# Engineering an antibody Fv against the KH-like domain of Der

The target is the KH-like domain of the GTPase Der from Brucella suis biovar 1.

Target sequence: RRISTGRLNRWLEGVIAHQPPPAVSGRRLKVKYMTQVKTRPPGFVVSCSRPDAMPQSYVRYLINGLRETFDMPGVPIRLSLRTSD

Starting Fv: VH: QITLKESGPTLVKPTQTLTLTCTFSGFSLSTKGIEVSWIRQPPGKALEWLASIRGSDKKLNNPSLKSRLTVTKDTSKNQVVLTMTNMDPVDTATYYCARNRQVYDRIFVTDIWGQGTLVTVSS VL: DIQMTQSPSSLSTSVGDRVTITCRASQDILELLAWYQQKPGKAPKLLIYAADTLQSGVASRFSGSGSGTDFTFTISSLQPEDVATYFCQQYLTTPYTFGQGTKLEIK

Structure prediction before any mutation:
Amino acid sequence: RRISTGRLNRWLEGVIAHQPPPAVSGRRLKVKYMTQVKTRPPGFVVSCSRPDAMPQSYVRYLINGLRETFDMPGVPIRLSLRTSD
Amino acid sequence: QITLKESGPTLVKPTQTLTLTCTFSGFSLSTKGIEVSWIRQPPGKALEWLASIRGSDKKLNNPSLKSRLTVTKDTSKNQVVLTMTNMDPVDTATYYCARNRQVYDRIFVTDIWGQGTLVTVSS
Amino acid sequence: DIQMTQSPSSLSTSVGDRVTITCRASQDILELLAWYQQKPGKAPKLLIYAADTLQSGVASRFSGSGSGTDFTFTISSLQPEDVATYFCQQYLTTPYTFGQGTKLEIK
């Protein structure tokens, strides 16, 4: 399933507003943008300020939200982080 | 036909500044989804990405070289210029400019390379 | 930085043989991997992107597979013009990084 970039990022803004990424070592983490790069299985790239510091619990939060919002129950979802542009 | 060609000095002395010009044809940086990159290959070693630039003037630099690199463009002349300060013998390499093509939103792959120019840094 | 490790470093085989080259990323890059061919004295040429997608104009004997961290490049039947060095590259995040290359020769 392909999710439009507009829907994806409107959803992302909502989930960040609901539960923002935690501070790690006293510094804020920012999630800026999400792009879908594959449909089978769904694969996503997230642009963030410090990919190496992002907690796995927040990654699971994003994956669970994707699965729930876009009706992908039981679907293996791949998500990788990169340094934001 | 899309081509890129690197030009500039082939020999520089340690501490000097290297300036290379990439002149390309068959495409424009004003086209959405296009970047130009600089990539080098030291003799016998892996390719190393240096920098990229878009028509919007968005720039990306290899963090290990950020303080030494400047990339600029002249879209009307189809040119991109790399400036690299404080050259050292370890910077001896073949320098390539290359076109990047957007394959996903904000994700680019290098699809066409110039022929490269060998730059030797020696006393 | 994401390290890309290729295997083998060099390979010598016969015309018509199947050639396999592997590339391993130090972390998950999804399918954001490209393969390049560089013939002696020439510029690199893009063969495959997105791990398995053949670039337009590239011969069908070239193929790629893999996902995540482990990737494979295959030449189904080696031709004399395939003598070259082959590189993988990740384009998930900066700095974009390349494998050290695999030099392919004919016996």

All structures here are computed, so every effect on binding is a prediction rather than a measurement.

## CDR-H3 and neighbouring loops

The first mutant combines H:Arg106Tyr with L:Thr93Asn and is predicted to improve binding. (H: and L: mark the binder's heavy and light chains, target residues have no prefix, and each chain is numbered sequentially.) In CDR-H3, tyrosine keeps arginine's contact with Tyr33 and its backbone hydrogen bond to Arg82, and also packs against Thr35. In CDR-L3, asparagine retains threonine's contacts while adding packing and a side-chain hydrogen bond with Thr83. Elsewhere, the salt bridge to Asp85 passes from H:Arg54 to H:Lys58, and H:Asp105 switches its hydrogen bond from Tyr33 to Thr5. Removing a positive charge near Arg82 may help, but neither replacement is tested alone. This mutant becomes the current lead.

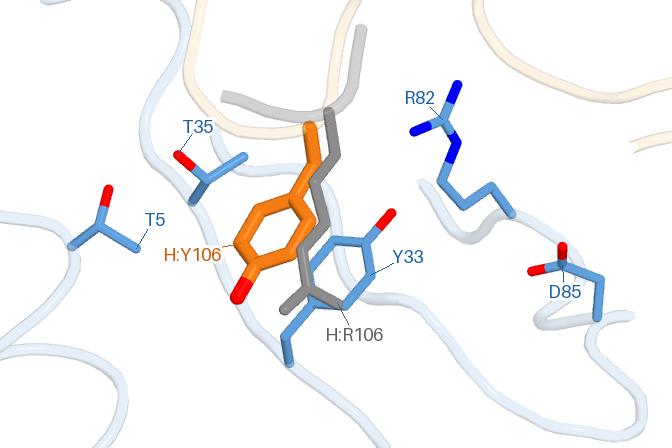
H:Arg106Tyr near Thr5, Tyr33, Thr35 and Arg82, with the old side chain gray, the new one orange and target residues blue. Throughout, dashed lines are the polar contacts of just the one model drawn; the text counts only contacts that most of the models share.

H:Lys59Leu is predicted to be neutral. Neither side chain makes a steady target contact from this CDR-H2 position, which probably explains why losing the charge matters little. The current lead is unchanged.

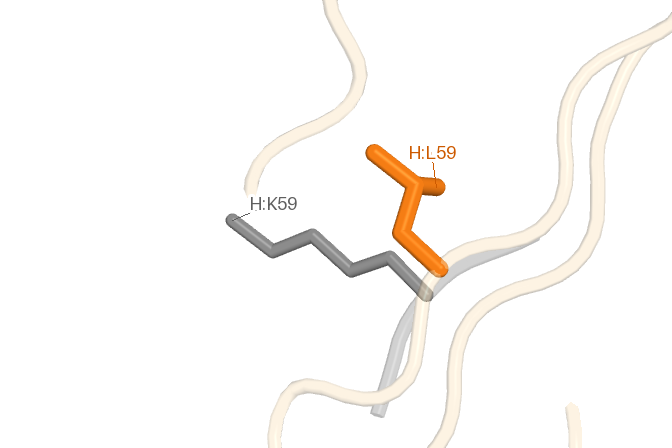
H:Lys59Leu, with no target residue close enough to draw.

With H:Asp105Gln and H:Ile107Tyr, predicted affinity decreases sharply. In the current lead, H:Asp105 hydrogen-bonds to Thr5 and H:Ile107 rests against Val45. The mutant cannot be placed reliably on the target, so its contacts are unknown. A large ring with a polar hydroxyl may fit poorly beside Val45, although either CDR-H3 replacement could be responsible. Both are discarded.

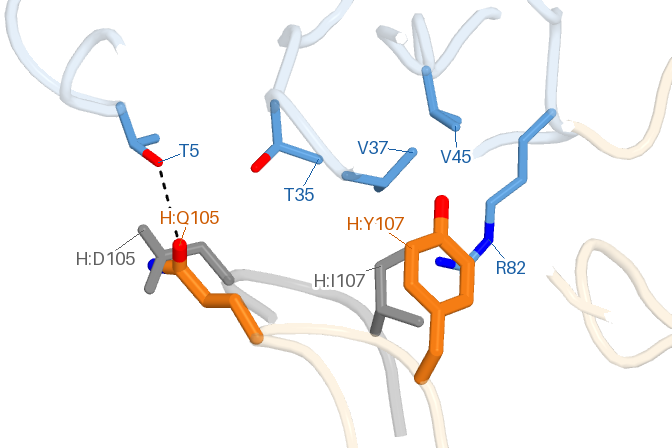
H:Ile107Tyr and H:Asp105Gln with Thr5, Val37 and Val45.

Pairing H:Tyr104Asp with H:Ile107Phe leaves predicted affinity about the same. H:Tyr104 packs against Val37 and hydrogen-bonds to its backbone, whereas aspartate forms a salt bridge with Arg2. Phenylalanine keeps the Val45 contact and also reaches Val37 and Arg82. The site thus seems able to accept a purely hydrocarbon ring, at least in this pairing, but the mutant is not adopted.

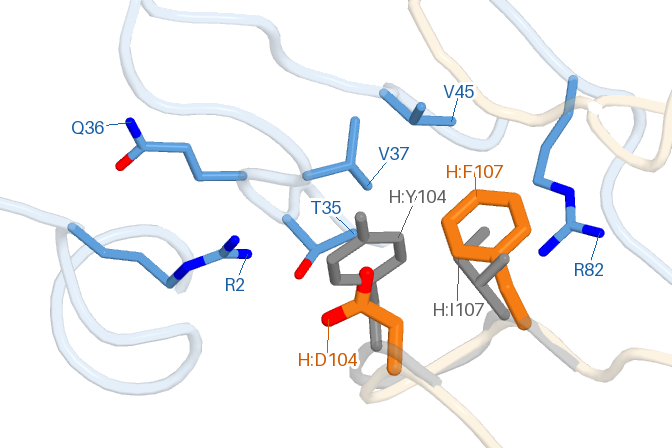
H:Ile107Phe and H:Tyr104Asp with Arg2, Val37, Val45 and Arg82.

Together, H:Tyr106Val and L:Asp28Lys are predicted to destabilize the complex. Valine keeps the backbone hydrogen bond to Arg82 and packs against that residue, but gives up Tyr33 and Thr35. In CDR-L1, lysine preserves the backbone hydrogen bond to Ser80 but loses aspartate's salt bridge to Arg78. Lost packing and a like charge near Arg78 are both plausible causes, and neither replacement is kept.

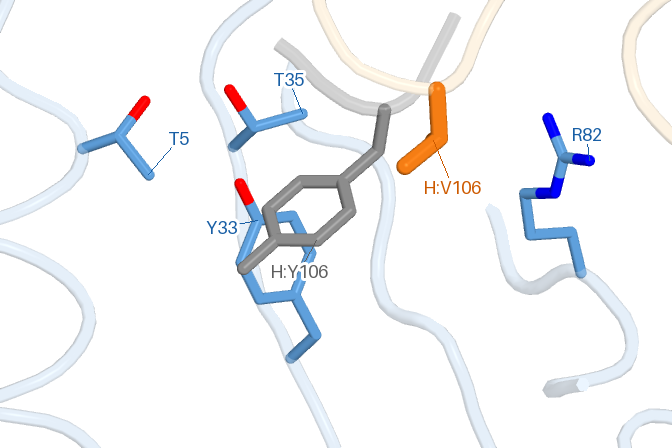
H:Tyr106Val with Thr5, Tyr33, Thr35 and Arg82.

## Polar contacts around the interface

H:Leu60Arg with L:Tyr96Trp is predicted to be deleterious, though with some doubt. In CDR-H2, arginine retains leucine's contact with Asp85 and adds a salt bridge, but H:Lys58 loses its own, so the new pairing may bring no net gain. In CDR-L3, tyrosine only grazes Arg82 and tryptophan has no steady partner. H:Tyr104 also loses its hold on Val37. The current lead stands.

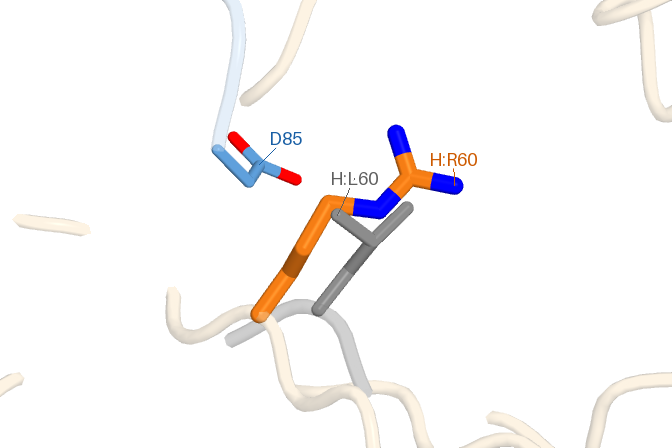
H:Leu60Arg beside Asp85.

L:Tyr91Gln has little effect on predicted binding. This CDR-L3 position goes from brushing Arg82 to forming a backbone hydrogen bond with it. Salt bridges appear from H:Asp105 to Arg2 and from L:Asp52 to Lys38, while H:Ile107 leaves Val45 and L:Ser67 loses its hydrogen bond to Arg78. The gains and losses may cancel, and tyrosine stays.

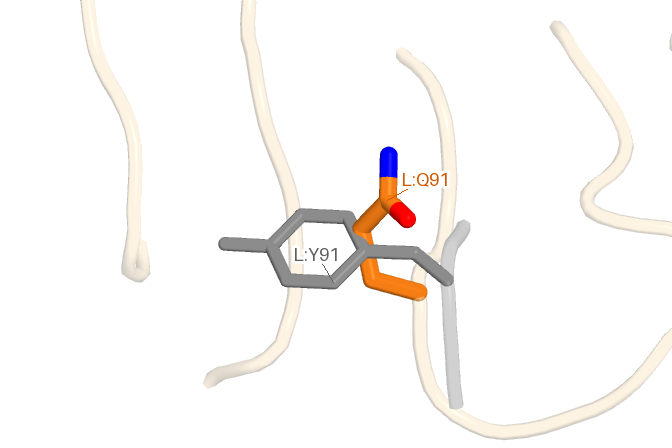
L:Tyr91Gln, with no target residue near enough to be shown.

The combination of H:Arg101Leu and H:Asp105Glu is predicted to impair binding. Neither H:Arg101 nor its replacement steadily contacts the target. Glutamate still touches Thr5 and gains a backbone hydrogen bond to Thr35, but loses aspartate's hydrogen bond to Thr5. Its extra methylene may misplace the carboxylate, or the leucine may alter the shape of CDR-H3. Neither is carried forward.

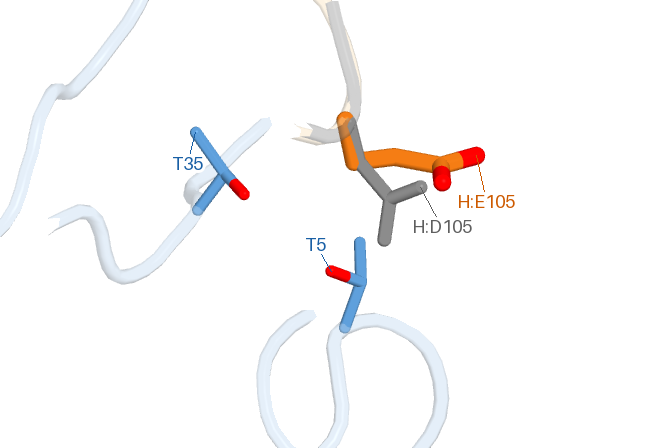
H:Asp105Glu with Thr5 and Thr35.

For L:Glu31Tyr with L:Tyr96Asp, the predicted effect is neutral. Tyrosine in CDR-L1 lies against Lys38 as glutamate does, suggesting that this contact does not strictly require a negative charge. The aspartate in CDR-L3 gives up only a marginal contact with Arg82. The current lead is retained.

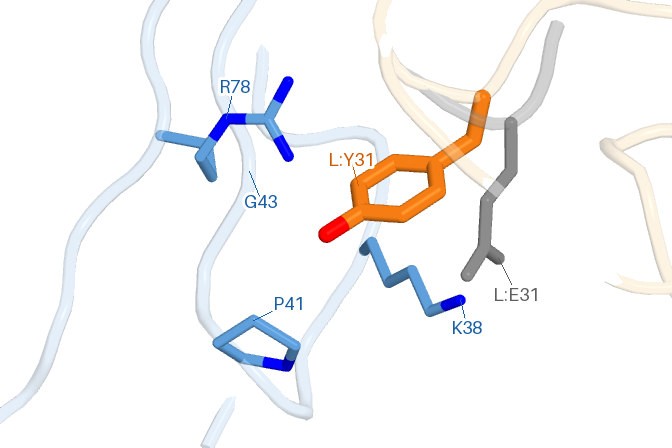
L:Glu31Tyr with Lys38, Pro41, Gly43 and Arg78.

## The surface around Val37 and Val45

On its own, H:Tyr104Asp is predicted to be neutral. It again trades the Val37 contacts for a salt bridge with Arg2, while H:Ile107 and L:Leu30 move against Val37, perhaps compensating. Comparison with the earlier double mutant suggests that H:Ile107Phe is also roughly neutral. The aspartate is not adopted.

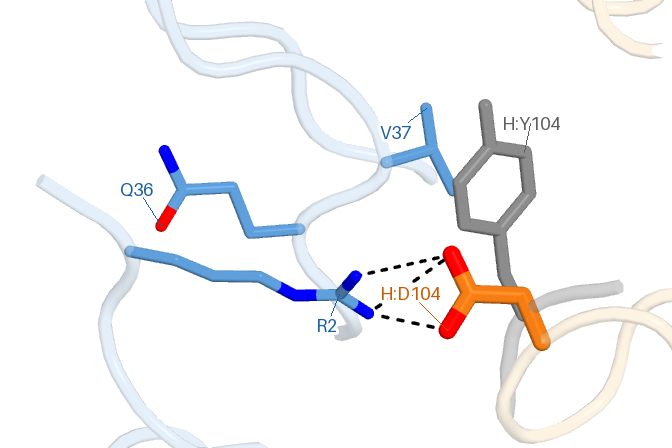
H:Tyr104Asp with Arg2, Gln36 and Val37.

H:Ile107Asp is predicted to destabilize the complex severely. Isoleucine offers Val45 a nonpolar partner, and with aspartate no reliable binding arrangement emerges. The likely reason is the cost of stripping water from a carboxylate to set it against a hydrophobic surface. As a single replacement, it isolates the importance of H:Ile107, which stays.

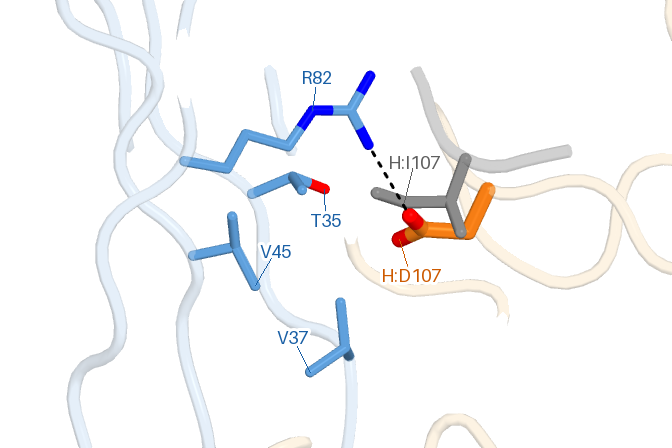
H:Ile107Asp with Thr35, Val37, Val45 and Arg82.

With L:Leu92Trp, predicted affinity decreases greatly. This CDR-L3 leucine fits against Val45 and Ser80 while its backbone hydrogen-bonds to Arg82. The mutant's position on the target is too uncertain to assign contacts, but the bulky, rigid indole probably cannot fit the same space. Leucine is retained.

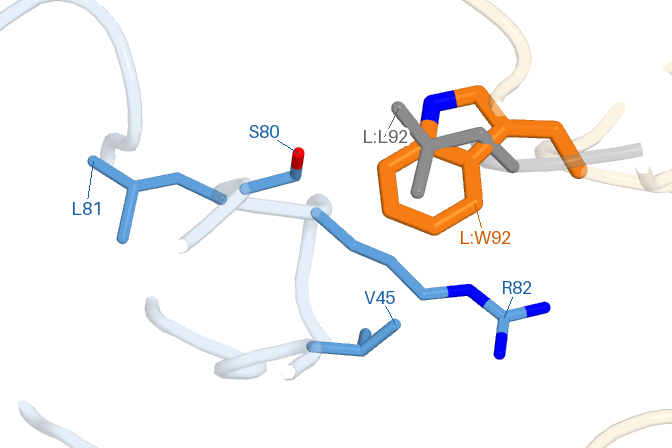
L:Leu92Trp with Val45, Ser80, Leu81 and Arg82.

## CDR-H3 and CDR-L3 along the target strands

H:Ile34Thr combined with H:Tyr106Pro is predicted to be deleterious. The CDR-H1 position makes no steady target contact before or after. Proline still meets Tyr33 but loses the Thr35 packing and the backbone hydrogen bond to Arg82, and neighbouring H:Asp105 loses its hydrogen bond to Thr5. Proline's small ring and constrained backbone may be responsible, though an indirect effect of threonine is possible. Both are set aside.

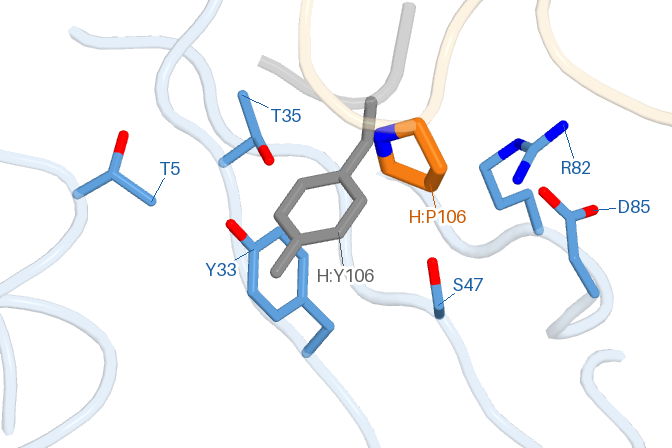
H:Tyr106Pro with Thr5, Tyr33, Thr35 and Arg82.

H:Tyr104Gln combined with L:Tyr96Phe is predicted to stabilize the complex. Glutamine preserves both the packing against Val37 and the hydrogen bond to its backbone, while phenylalanine makes no steady target contact. H:Ile107 shifts from Val45 to Val37, and L:Leu30 gains Val37 and Gly43. Similar shifts accompany the neutral H:Tyr104Asp, so the advantage may lie in making them without losing the Val37 hydrogen bond. The two replacements are not tested separately, and both enter the current lead.

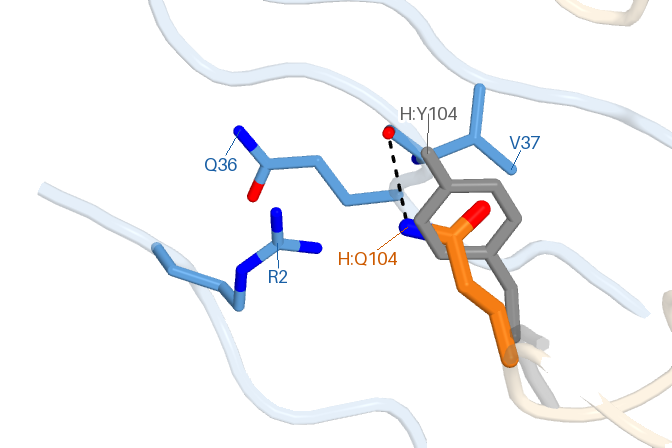
H:Tyr104Gln with Arg2, Gln36 and Val37.

Introducing H:Asp105Glu and H:Tyr106Pro is predicted to impair binding severely. Glutamate leaves Thr5 for Tyr33. Proline keeps Tyr33 and, this time, the backbone hydrogen bond to Arg82, but lacks tyrosine's contacts with Thr5 and Thr35. Val37 also loses its hydrogen bond from H:Gln104 and its packing with H:Ile107, suggesting a disturbance along the whole loop tip. The current lead stands.

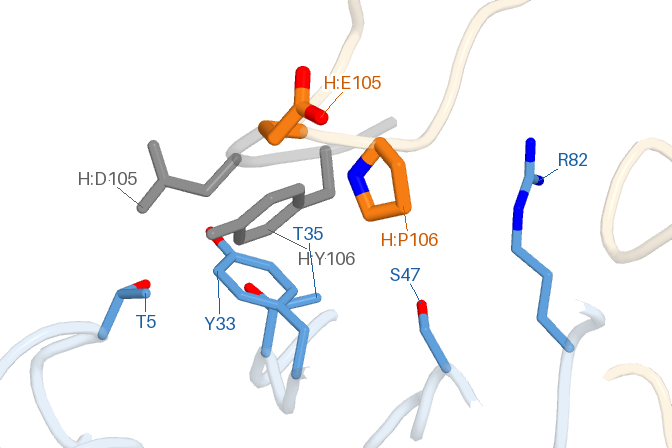
H:Tyr106Pro and H:Asp105Glu with Thr5, Tyr33, Thr35 and Arg82.

The pair H:Ile34Thr and L:Asn93Thr is predicted to be neutral. The CDR-H1 position again has no steady partner, and L:Thr93 keeps the hydrogen bonds to Thr83 while no longer packing against it. This result suggests that H:Arg106Tyr supplies most of the first mutant's gain, and that proline explains the earlier loss alongside H:Ile34Thr. Neither threonine is adopted.

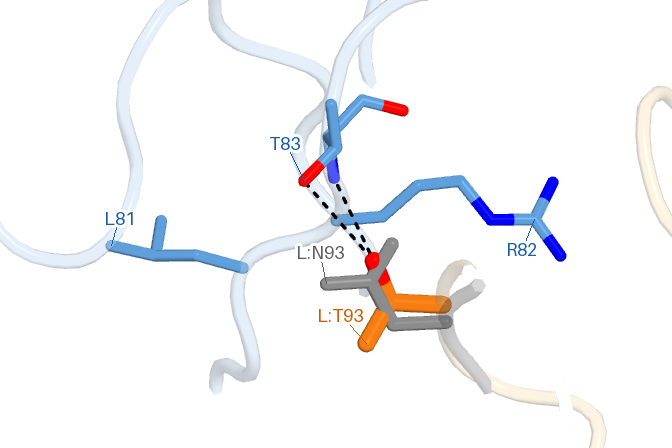
L:Asn93Thr with Leu81, Arg82 and Thr83.

When H:Tyr106Val is joined by L:Tyr91Trp, predicted affinity decreases steeply. In the current lead, both tyrosines form backbone hydrogen bonds to Arg82, and H:Tyr106 also covers Thr5, Tyr33 and Thr35. No dependable model of the mutant complex emerges. Valine may remove packing while tryptophan crowds CDR-L3, but their effects cannot be separated. Both tyrosines stay.

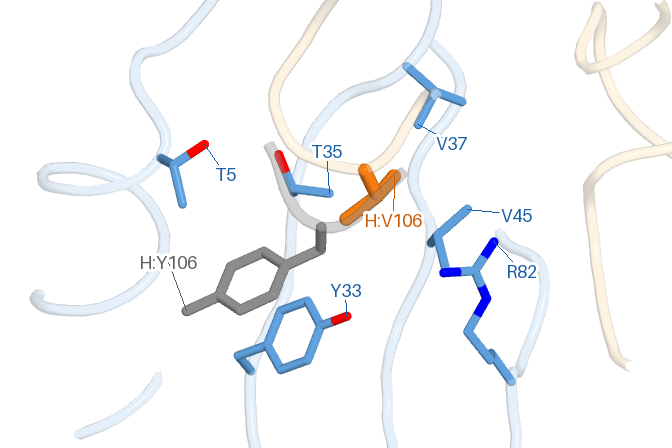
H:Tyr106Val with Thr5, Tyr33, Thr35, Val37, Val45 and Arg82.

## CDR-L1 and the Val37–Lys38 segment

L:Glu31Asp is predicted to be beneficial. Both side chains lie against Lys38, so the contacts alone do not explain the gain. The shorter acid may hold its charge near the lysine with less flexibility to lose on binding. This replacement joins the current lead.

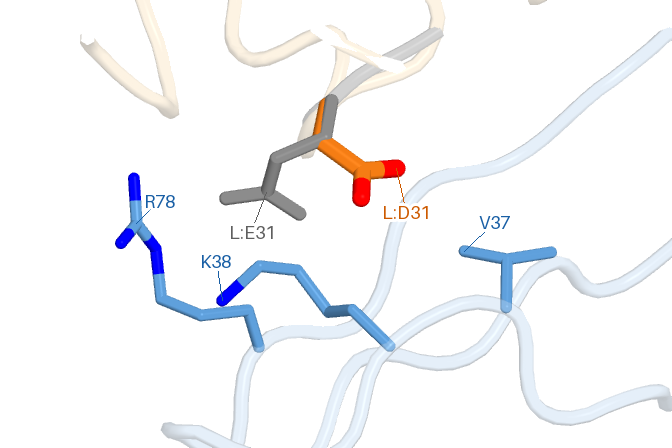
L:Glu31Asp with Val37, Lys38 and Arg78.

H:Ile107Trp with L:Ile29Ser is predicted to be strongly deleterious. In the current lead, H:Ile107 presses against Val37, whereas L:Ile29 only skims Ser80. The mutant has no trustworthy placement on the target. An oversized indole would fit the pattern at H:Ile107, although serine might also weaken the internal support of CDR-L1. Neither is kept.

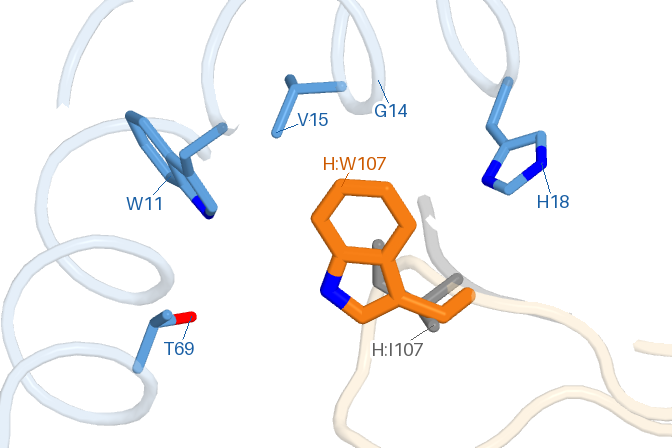
H:Ile107Trp, with the previous binder superposed on the new model, near Trp11, Val15, His18 and Thr69.

## The resulting interface

The best design carries H:Tyr104Gln, H:Arg106Tyr, L:Glu31Asp, L:Thr93Asn and L:Tyr96Phe. It is predicted to bind far better than the starting Fv, and its interface is modelled with confidence.

Final Fv: VH: QITLKESGPTLVKPTQTLTLTCTFSGFSLSTKGIEVSWIRQPPGKALEWLASIRGSDKKLNNPSLKSRLTVTKDTSKNQVVLTMTNMDPVDTATYYCARNRQVQDYIFVTDIWGQGTLVTVSS VL: DIQMTQSPSSLSTSVGDRVTITCRASQDILDLLAWYQQKPGKAPKLLIYAADTLQSGVASRFSGSGSGTDFTFTISSLQPEDVATYFCQQYLNTPFTFGQGTKLEIK

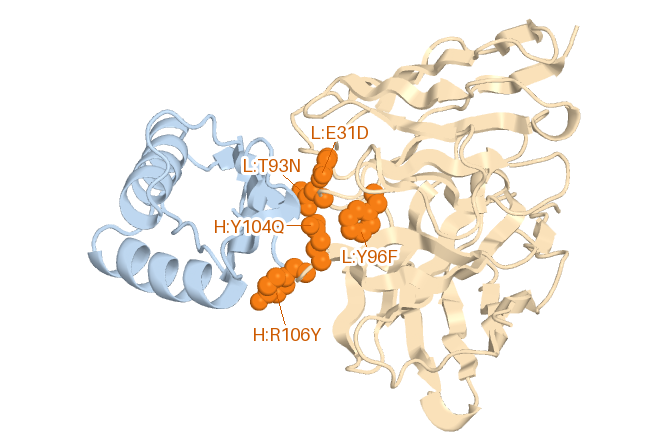
The whole final complex, with the target pale blue, the binder pale orange and side chains that differ from the start as orange spheres.

## What the target asks of a binder

In CDR-H3, the predictions favor tyrosine at H:106 to cover Thr5, Tyr33 and Thr35, and a short acid at H:105 to hydrogen-bond to Thr5. They favor a moderately sized nonpolar residue at H:107 beside Val37 and Val45, with isoleucine sufficient and phenylalanine apparently tolerated. H:104 is more permissive, and the best design uses glutamine there to reach the Val37 backbone.

On the light chain, the modelled interface rests on L:Leu92 against Val45 and Ser80, on broad packing by L:Leu30, and on CDR-L3 hydrogen bonds to Arg82 and Thr83, with either asparagine or threonine serving at L:93. Aspartates at L:28 and L:31 complement Arg78 and Lys38, although only the latter is tested alone.

The predictions argue most directly against aspartate at H:107 and tryptophan at L:92. Evidence from paired replacements also discourages tyrosine or tryptophan at H:107, valine or proline at H:106, longer side chains at H:105 and a positive charge at L:28.